# Editing a nanobody against a Leptospira glyoxalase

The target is a glyoxalase from the bacterium Leptospira. The site spans helices, strands and loops, and mixes charged and hydrophobic side chains.

Target sequence: MNQTSLKTVEIKVFLPAKDFEISKRFYEEIGFTKRSEGGGVAYFCVDHCSFLLQDFYNQEMAENLMMHLLVEDVQAWHKILKNKNIEDKFQVKLTDPEEQPWKMIDFILSDPSGVLWRIGQNI

Starting nanobody (VHH) sequence: QLQLVETGGGLVKPGGSLRLSCVVSGFSVDKYAIAWVRQAPGKELEWVSTINGIVDRTYYEDSVRGRFTISTDNAKNTLYLQMSSLKPEDTAVYYCARNPYWGPRDLEYLDPWGQGTQVTVSS

Computed backbone of the complex, before any changes:
């Protein structure tokens, strides 16, 4: 009896970019690595996490997207981003880590296109 | 200490207008999602409007869309709800509250809350 495997390899979201070049620099600065680029799409990774950045922008799409990055040390991530002056360099917003009622410490980081990242650590 | 204080409520005739204010201290209105929520006498809490302070994206409950406008004044760290074409069914205590979950319509995790301001729409 044969069974078809439904094992997955990866799931990725397409993120919009108001300015593709600025967004590529932003994601490299916050710790992602660009693995490839072609056809107006850039593939970004950190550890086991990835997404596709597209040279396409829609304000409603960008401002209603929220990415959740679960990390092992939220305080270290926040400290590194603060030390790099991310807010001033890219005109984005970075909140302080706060304990949430769902047993996580997280902070919010916006990207240059208005996409929000919730970066958090389970506690 | 995080605090929100609502003012601007009062008695107004149907078709009238009011502007509610929510003065915020302890966090910046331009870095968080903040909602207006109302409770009519004997009724459950009802979501009215939310602003995502980072991107200034606004959201409205269907019955108030086109009549109410949510906004912020970042210099005064204040949230506003401009209400026009008021109807008797808009009678309620109006609260502002921070939404750390960031779902625009979600009431589950709102914290902190203001004390509320009474709006009464009556002939």
């Amino acid at each position: 009896m044969n069974q078809t495997s439904l094992k997955t390899v990866e799931i990725k979201v397409f993120l919009p970019a108001k300015d593709f070049e600025i967004s590529k620099r932003f994601y490299e600065e916050i710790g992602f690595t660009k693995r490839s680029e072609g056809g107006g799409v850039a593939y970004f990774c950190v550890d086991h996490c990835s997404f596709l950045l597209q040279d396409f922008y829609n304000q409603e799409m960008a401002e209603n997207l929220m990415m959740h990055l679960l990390v092992e040390d939220v305080q270290a991530w926040h400290k590194i981003l603060k030390n790099k002056n991310i807010e001033d360099k890219f005109q984005v917003k970075l909140t302080d880590p706060e304990e949430q009622p769902w047993k996580m410490i997280d902070f919010i980081l916006s990207d240059p296109s208005g996409v929000l990242w919730r970066i958090g650590q389970n506690i | 200490q995080l605090q929100l204080v609502e003012t601007g409520g009062g008695l107004v005739k149907p078709g009238g207008s009011l502007r509610l204010s929510c003065v915020v201290s302890g966090f910046s209105v331009d870095k968080y999602a903040i909602a207006w929520v109302r409770q009519a006498p004997g009724k459950e809490l009802e979501w009215v409007s939310t602003i995502n302070g980072i991107v200034d994206r606004t959201y409205y409950e269907d019955s108030v869309r086109g009549r109410f406008t949510i906004s912020t004044d970042n210099a005064k760290n204040t949230l506003y709800l401009q209400m026009s074409s008021l109807k008797p069914e808009d009678t309620a205590v109006y609260y502002c509250a921070r939404n750390p979950y960031w779902g625009p319509r979600d009431l589950e995790y709102l914290d902190p809350w203001g004390q509320g301001t009474q709006v009464t729409v009556s002939s």

All structures and binding effects here are computed rather than measured, and may be mistaken. Residues are numbered sequentially along each chain, not by an antibody scheme. Each variant is built on and compared with the parent sequence, the best design so far. The edits lie in the nanobody's three binding loops, CDR1 to CDR3.

## 1. Tyr109Asn

Tyr109 in CDR3 rests against the target's loop residues Pro101 and Trp102. What happens when Tyr109Asn trades its ring for a small amide?

The variant underperforms badly in silico, and no reliable bound position emerges. Asparagine probably cannot replace the broad surface that a ring offers proline and tryptophan.

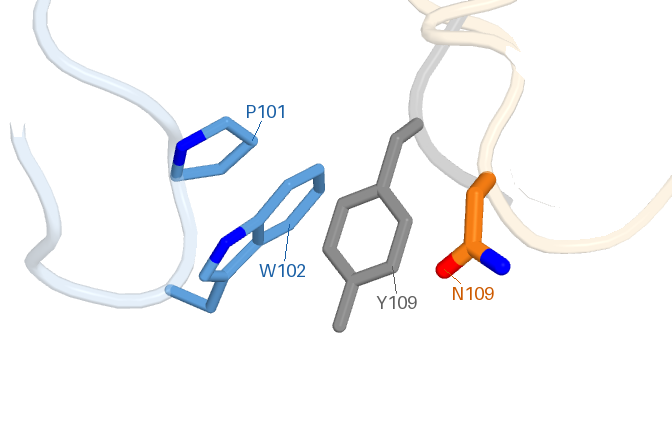
Tyr109Asn beside target Pro101 and Trp102, with the old side chain gray, the new one orange and target residues blue. These views use one predicted model apiece and draw its polar contacts as dashes; only those that persist from model to model count as bonds in the text.

## 2. Ile54Thr

Ile54 in CDR2 touches target Lys93 and Leu116, and its backbone hydrogen-bonds to that lysine. How does Ile54Thr, which keeps a branched shape, compare?

It is a far poorer predicted binder, with no dependable placement on the target. Threonine is smaller and carries a hydroxyl, which likely suits neither the leucine nor the lysine's hydrocarbon stem.

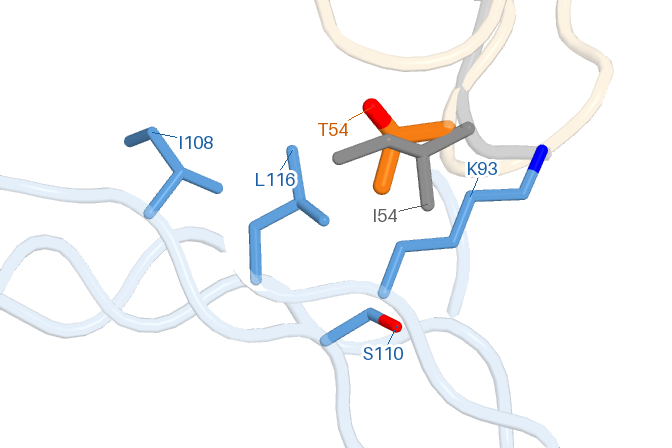
Ile54Thr, overlaid on the parent's pose, near target Lys93, Ile108, Ser110 and Leu116.

## 3. Pro100Leu, Tyr101Gly and Trp102Phe

In CDR3, the backbones of Pro100 and Tyr101 hydrogen-bond to target Arg118. Tyr101 also meets the target's Trp102, while the binder's own Trp102 covers target Met66, Ile108 and Leu116. What follows from combining Pro100Leu, Tyr101Gly and Trp102Phe?

The modelled interface deteriorates sharply, leaving the contacts uncertain. Glycine removes a side chain and may loosen the loop, but this variant cannot separate the three edits.

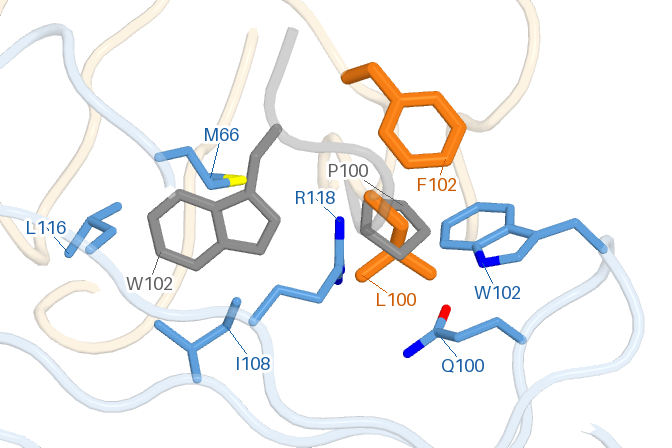
Trp102Phe and Pro100Leu, overlaid on the parent's pose, near target Met66, Trp102, Ile108, Leu116 and Arg118.

## 4. Tyr32Phe and Tyr109Leu

Tyr32 in CDR1 touches target Thr95 and hydrogen-bonds to Glu98, while binder Tyr109 lies against target Pro101 and Trp102. How does the more hydrophobic pair, Tyr32Phe and Tyr109Leu, fare?

The modelled interaction gets much weaker, with no convincing arrangement of the complex. Phenylalanine lacks the hydrogen-bonding hydroxyl and leucine lacks a flat ring, and either loss could matter.

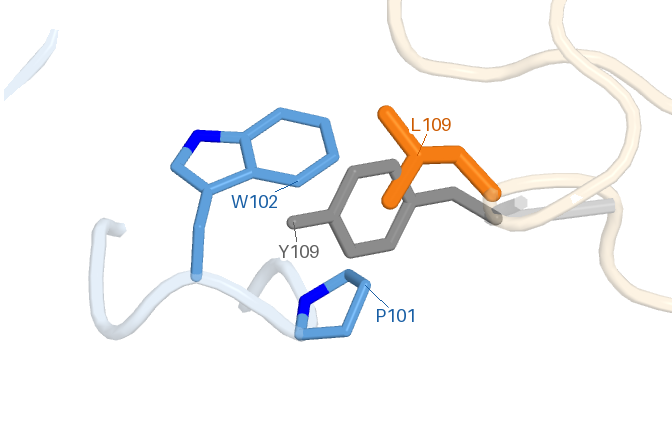
Tyr109Leu, overlaid on the parent's pose, beside target Pro101 and Trp102.

## 5. Lys31His and Tyr101Asn

Lys31 in CDR1 forms a salt bridge with target Glu87 and a hydrogen bond to the backbone of Leu94. Binder Tyr101 contacts target Trp102 and Arg118. What do Lys31His and Tyr101Asn do together?

The variant outperforms the start in silico and becomes the parent sequence. His31 hydrogen-bonds to target Glu87 and lies against Lys93 and Thr95, while Asn101 keeps both of the tyrosine's contacts. Elsewhere, binder Asp30 loses its backbone bond to target Lys93, and Ile54 and Val55 lose touch with target Leu116 and Gly114, respectively. This mixed exchange does not clearly explain the gain, and neither edit can claim it alone.

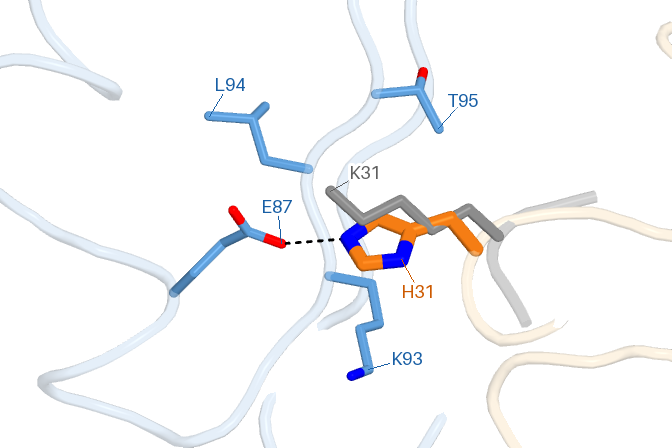
Lys31His among target Glu87, Lys93, Leu94 and Thr95.

## 6. Arg98Ser, Asn101Asp and Tyr109Phe

Arg98 in CDR3 makes a salt bridge with target Glu98. Binder Asn101 contacts target Trp102 and Arg118, and Tyr109 meets target Pro101 and Trp102. Where do Arg98Ser, Asn101Asp and Tyr109Phe leave the design?

It is a much poorer predicted binder and cannot be placed reliably. Losing the salt bridge while adding negative charge to the same loop is a plausible cause, though no edit is isolated.

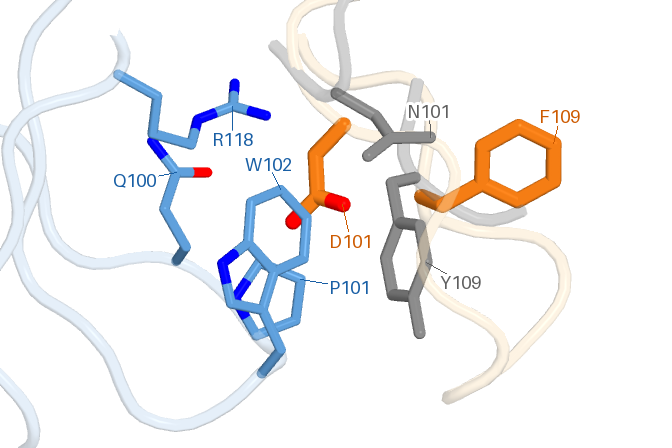
Asn101Asp and Tyr109Phe, overlaid on the parent's pose, near target Gln100, Pro101, Trp102 and Arg118.

## 7. Pro100Gln

Binder Pro100 engages target Arg118 through its backbone. What comes of Pro100Gln, which substitutes a longer, polar side chain?

Predicted binding is about the same, so the parent sequence stays. The glutamine keeps the backbone bond, hydrogen-bonds to the target's Gln100 and touches its Trp102. These additions may only offset the costs of losing proline's rigidity and drawing an amide out of water.

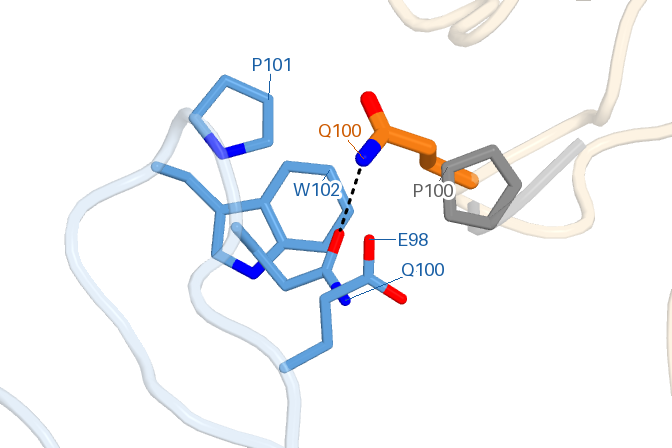
Pro100Gln near target Glu98, Gln100, Pro101 and Trp102.

## 8. Val55Lys, Pro100Glu and Asn101Tyr

Val55 in CDR2 sits against Glu63 on a target helix. Binder Pro100 and Asn101 both bond to target Arg118 through their backbones, and Asn101 touches target Trp102. How do Val55Lys, Pro100Glu and Asn101Tyr change things?

The modelled interface deteriorates greatly, and its geometry is unresolved. The starting design accommodates Tyr101, so suspicion falls more on the two new charges, which may be costly to bury.

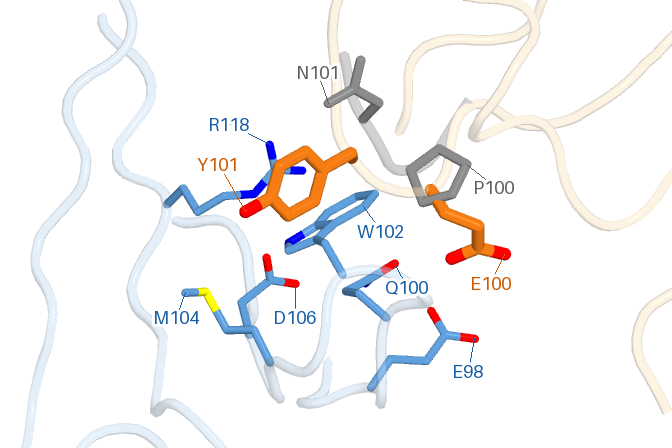
Pro100Glu and Asn101Tyr, overlaid on the parent's pose, near target Glu98, Trp102, Asp106 and Arg118.

## 9. His31Tyr and Arg57Gln

Binder His31 contacts target Glu87, Lys93 and Thr95. In this parent sequence, Arg57 in CDR2 lies along target Glu60 and forms a salt bridge with Glu63. What is the effect of His31Tyr with Arg57Gln?

The variant underperforms in silico. Tyr31 keeps the histidine's contacts and adds target Leu94, and the contacts that Asp30, Ile54 and Val55 lost in variant 5 return. Gln57, however, merely touches Glu63. Losing a positive charge beside two glutamates probably outweighs the added contacts.

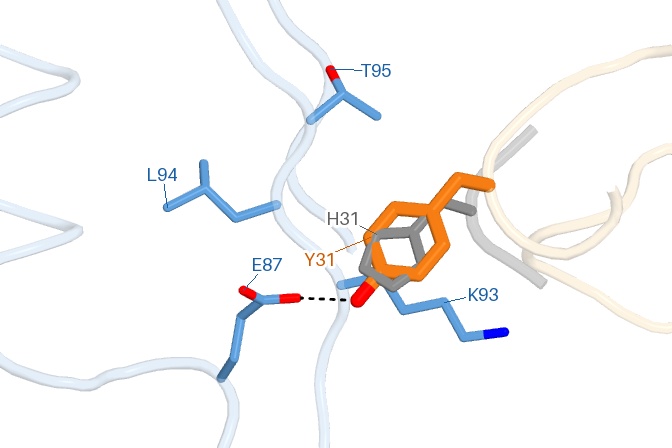
His31Tyr among target Glu87, Lys93, Leu94 and Thr95.

## 10. His31Glu, Asn101Tyr and Trp102Gly

His31 hydrogen-bonds to target Glu87, Asn101 meets target Trp102 and Arg118, and the binder's Trp102 covers target Met66, Ile108 and Leu116. What results from His31Glu, Asn101Tyr and Trp102Gly?

The modelled interaction becomes far weaker, without a trustworthy bound structure. Glycine leaves nothing to cover the hydrophobic patch, and glutamate may repel Glu87. Both could contribute.

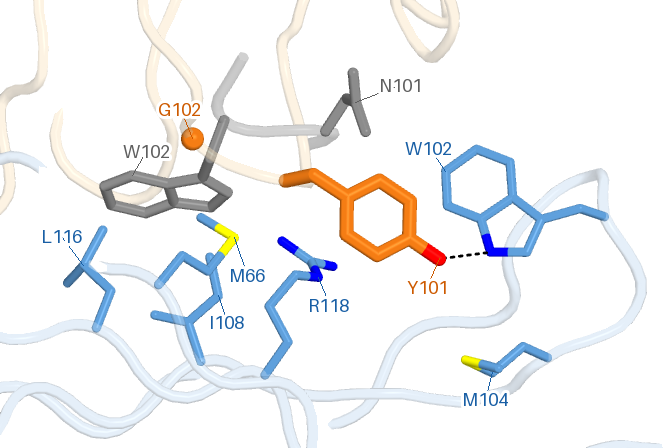
Asn101Tyr and Trp102Gly near target Met66, Trp102, Ile108, Leu116 and Arg118.

## 11. Ile54Phe and Arg57Tyr

Binder Ile54 now sits against target Lys93 and Ser110, while Arg57 engages target Glu60 and Glu63. How does CDR2 respond to two aromatic rings, Ile54Phe and Arg57Tyr?

This variant underperforms by a wide margin in silico, and its position on the target is unclear. Phenylalanine may be too bulky for the space, and tyrosine cannot reproduce the arginine's salt bridge.

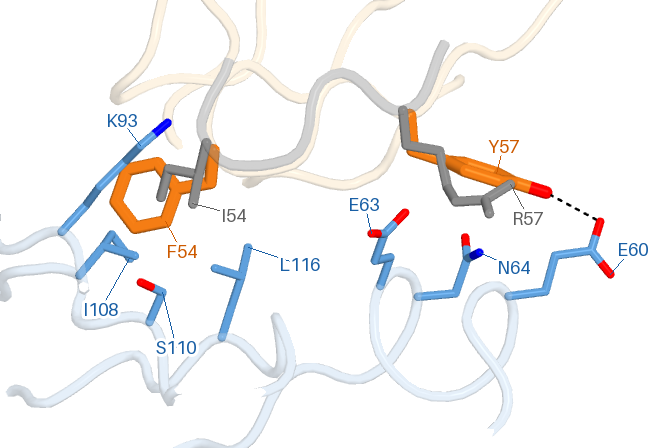
Ile54Phe and Arg57Tyr near target Glu60, Glu63, Lys93, Ser110 and Leu116.

## 12. Pro100Leu

Binder Pro100 still offers its backbone hydrogen bond to target Arg118. What does Pro100Leu do on its own?

It gives a better predicted binder, which becomes the parent sequence. Leu100 keeps that bond and settles against target Pro101 and Trp102, although binder Asn101 loses its own bond to Arg118. A nonpolar side chain probably suits these two rings better than glutamine does. The same edit appears in variant 3, a reminder that a combination's result need not apply to each member.

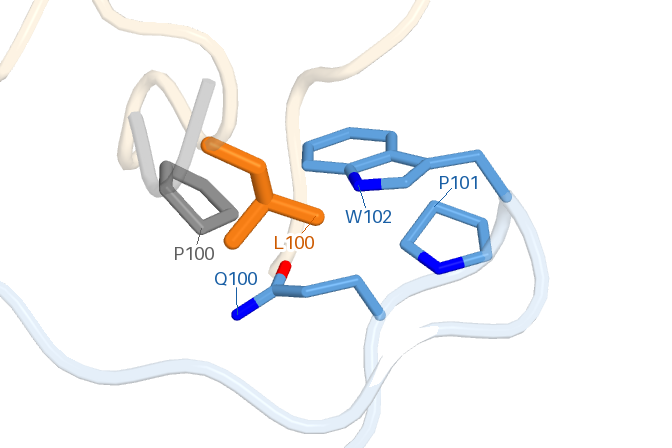
Pro100Leu beside target Gln100, Pro101 and Trp102.

## 13. Val55Asn and Asn101Tyr

Binder Val55 touches target Glu63, and Asn101 touches target Trp102. Which way do Val55Asn and Asn101Tyr move the prediction?

The modelled interaction gets weaker. Both contacts persist, and Asn55 even adds a hydrogen bond to the backbone of Glu63. The contacts do not explain the decline, which could come from either edit.

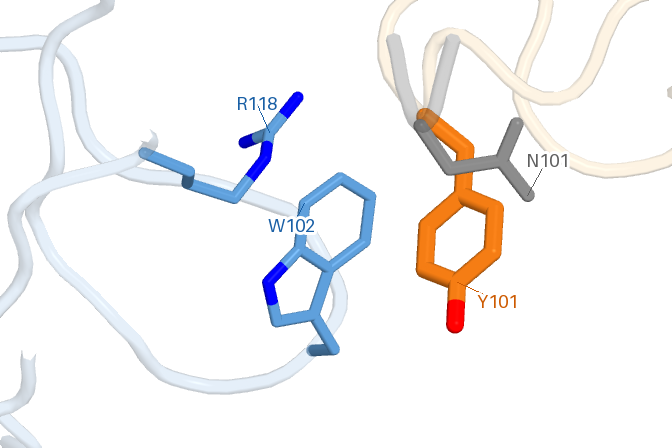
Asn101Tyr beside target Trp102 and Arg118.

## 14. His31Lys, Trp102Phe and Gly103Arg

His31 contacts target Glu87, Lys93 and Thr95. The binder's Trp102 covers target Met66, Ile108 and Leu116, while its CDR3 neighbour Gly103 has no consistent partner. What happens with His31Lys, Trp102Phe and Gly103Arg?

The modelled interface improves, and all three edits enter the parent sequence. Lys31, the starting residue, restores the salt bridge to target Glu87 and the bond to Leu94's backbone while still touching Lys93 and Thr95. Phe102 covers the same patch as tryptophan, and Arg103 makes no lasting target contact. Binder Ile54 regains target Leu116, while Tyr59 loses its packing against target Asn64. The salt bridge or the smaller ring's fit may help, but the credit cannot be divided.

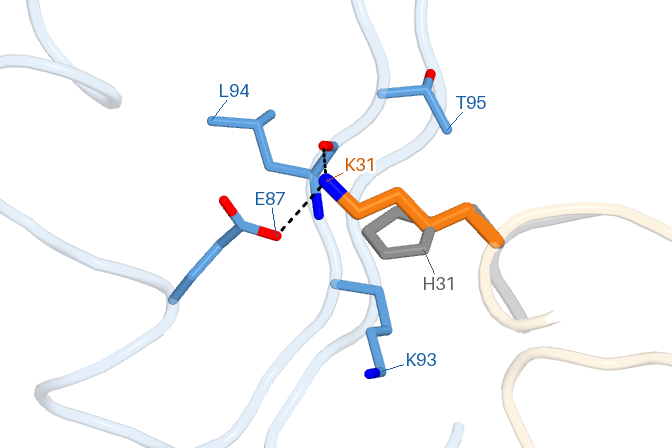
His31Lys among target Glu87, Lys93, Leu94 and Thr95.

## 15. Val55Thr and Arg98Leu

Binder Val55 now rests on target Glu63 and Gly114, and Arg98 pairs with target Glu98. How do Val55Thr and Arg98Leu compare?

The result is a far poorer predicted binder. Thr55 retains only Glu63, and Leu98 finds no stable partner on the target. The lost salt bridge is the likelier cause, consistent with variant 6, although neither variant edits Arg98 alone.

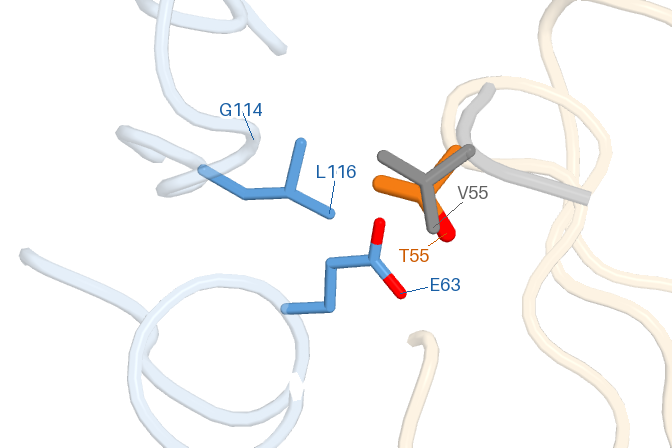
Val55Thr near target Glu63, Gly114 and Leu116.

## 16. Lys31Tyr and Tyr109Phe

Lys31 pairs with target Glu87 and contacts the loop from Lys93 to Thr95, while binder Tyr109 lies against target Pro101 and Trp102. What do Lys31Tyr and Tyr109Phe bring?

The modelled interaction is essentially unchanged, and the parent sequence is kept. Tyr31 hydrogen-bonds to Glu87 and lies along the same loop, Phe109 keeps both contacts, and binder Asp30 regains its backbone bond to target Lys93. This suggests that the ring at position 109 matters more than its hydroxyl.

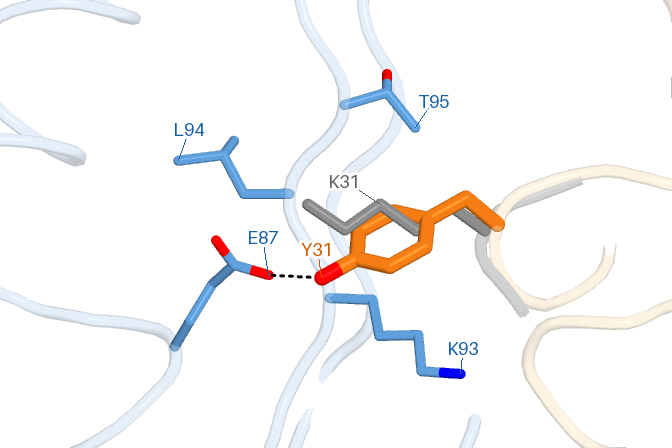
Lys31Tyr among target Glu87, Lys93, Leu94 and Thr95.

## What the predictions favor

Variant 14 is the best overall, a far better predicted binder than the start, with a confidently modelled interface. Its net edits are Pro100Leu, Tyr101Asn, Trp102Phe and Gly103Arg.

Final sequence: QLQLVETGGGLVKPGGSLRLSCVVSGFSVDKYAIAWVRQAPGKELEWVSTINGIVDRTYYEDSVRGRFTISTDNAKNTLYLQMSSLKPEDTAVYYCARNLNFRPRDLEYLDPWGQGTQVTVSS

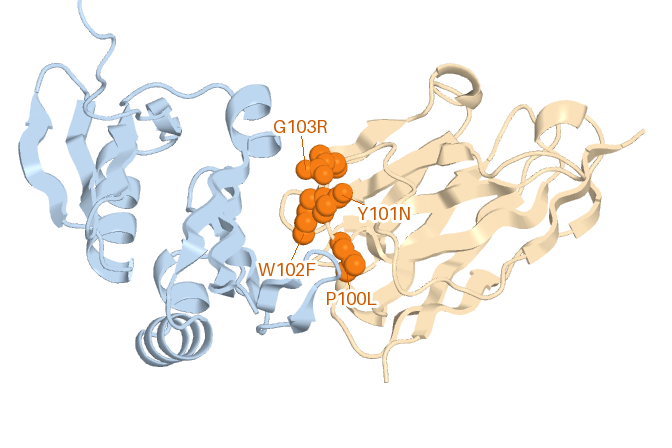
The whole final complex, with the target pale blue, the binder pale orange and side chains that differ from the start as orange spheres.

The predictions favor covering two hydrophobic areas of the target. Its Met66, Ile108 and Leu116 take an aromatic ring at binder position 102, with Ile54 alongside. Its Pro101 and Trp102 take leucine at binder position 100 and tyrosine or phenylalanine at 109, while asparagine suffices at 101.

Around these areas, the favored design matches charges: binder Arg98 with target Glu98, Arg57 with Glu63, Lys31 with Glu87, and Asp30 with Lys93. Position 31 also accommodates histidine or tyrosine, which can still hydrogen-bond to the glutamate.

The clearest things to avoid are small polar side chains at binder positions 54 and 109. With less certainty, because the edits come in combinations, the predictions also disfavor removing Arg57 or Arg98, replacing Val55 with a polar residue, putting glycine at 101 or 102, and adding acidic side chains at 31, 100 or 101.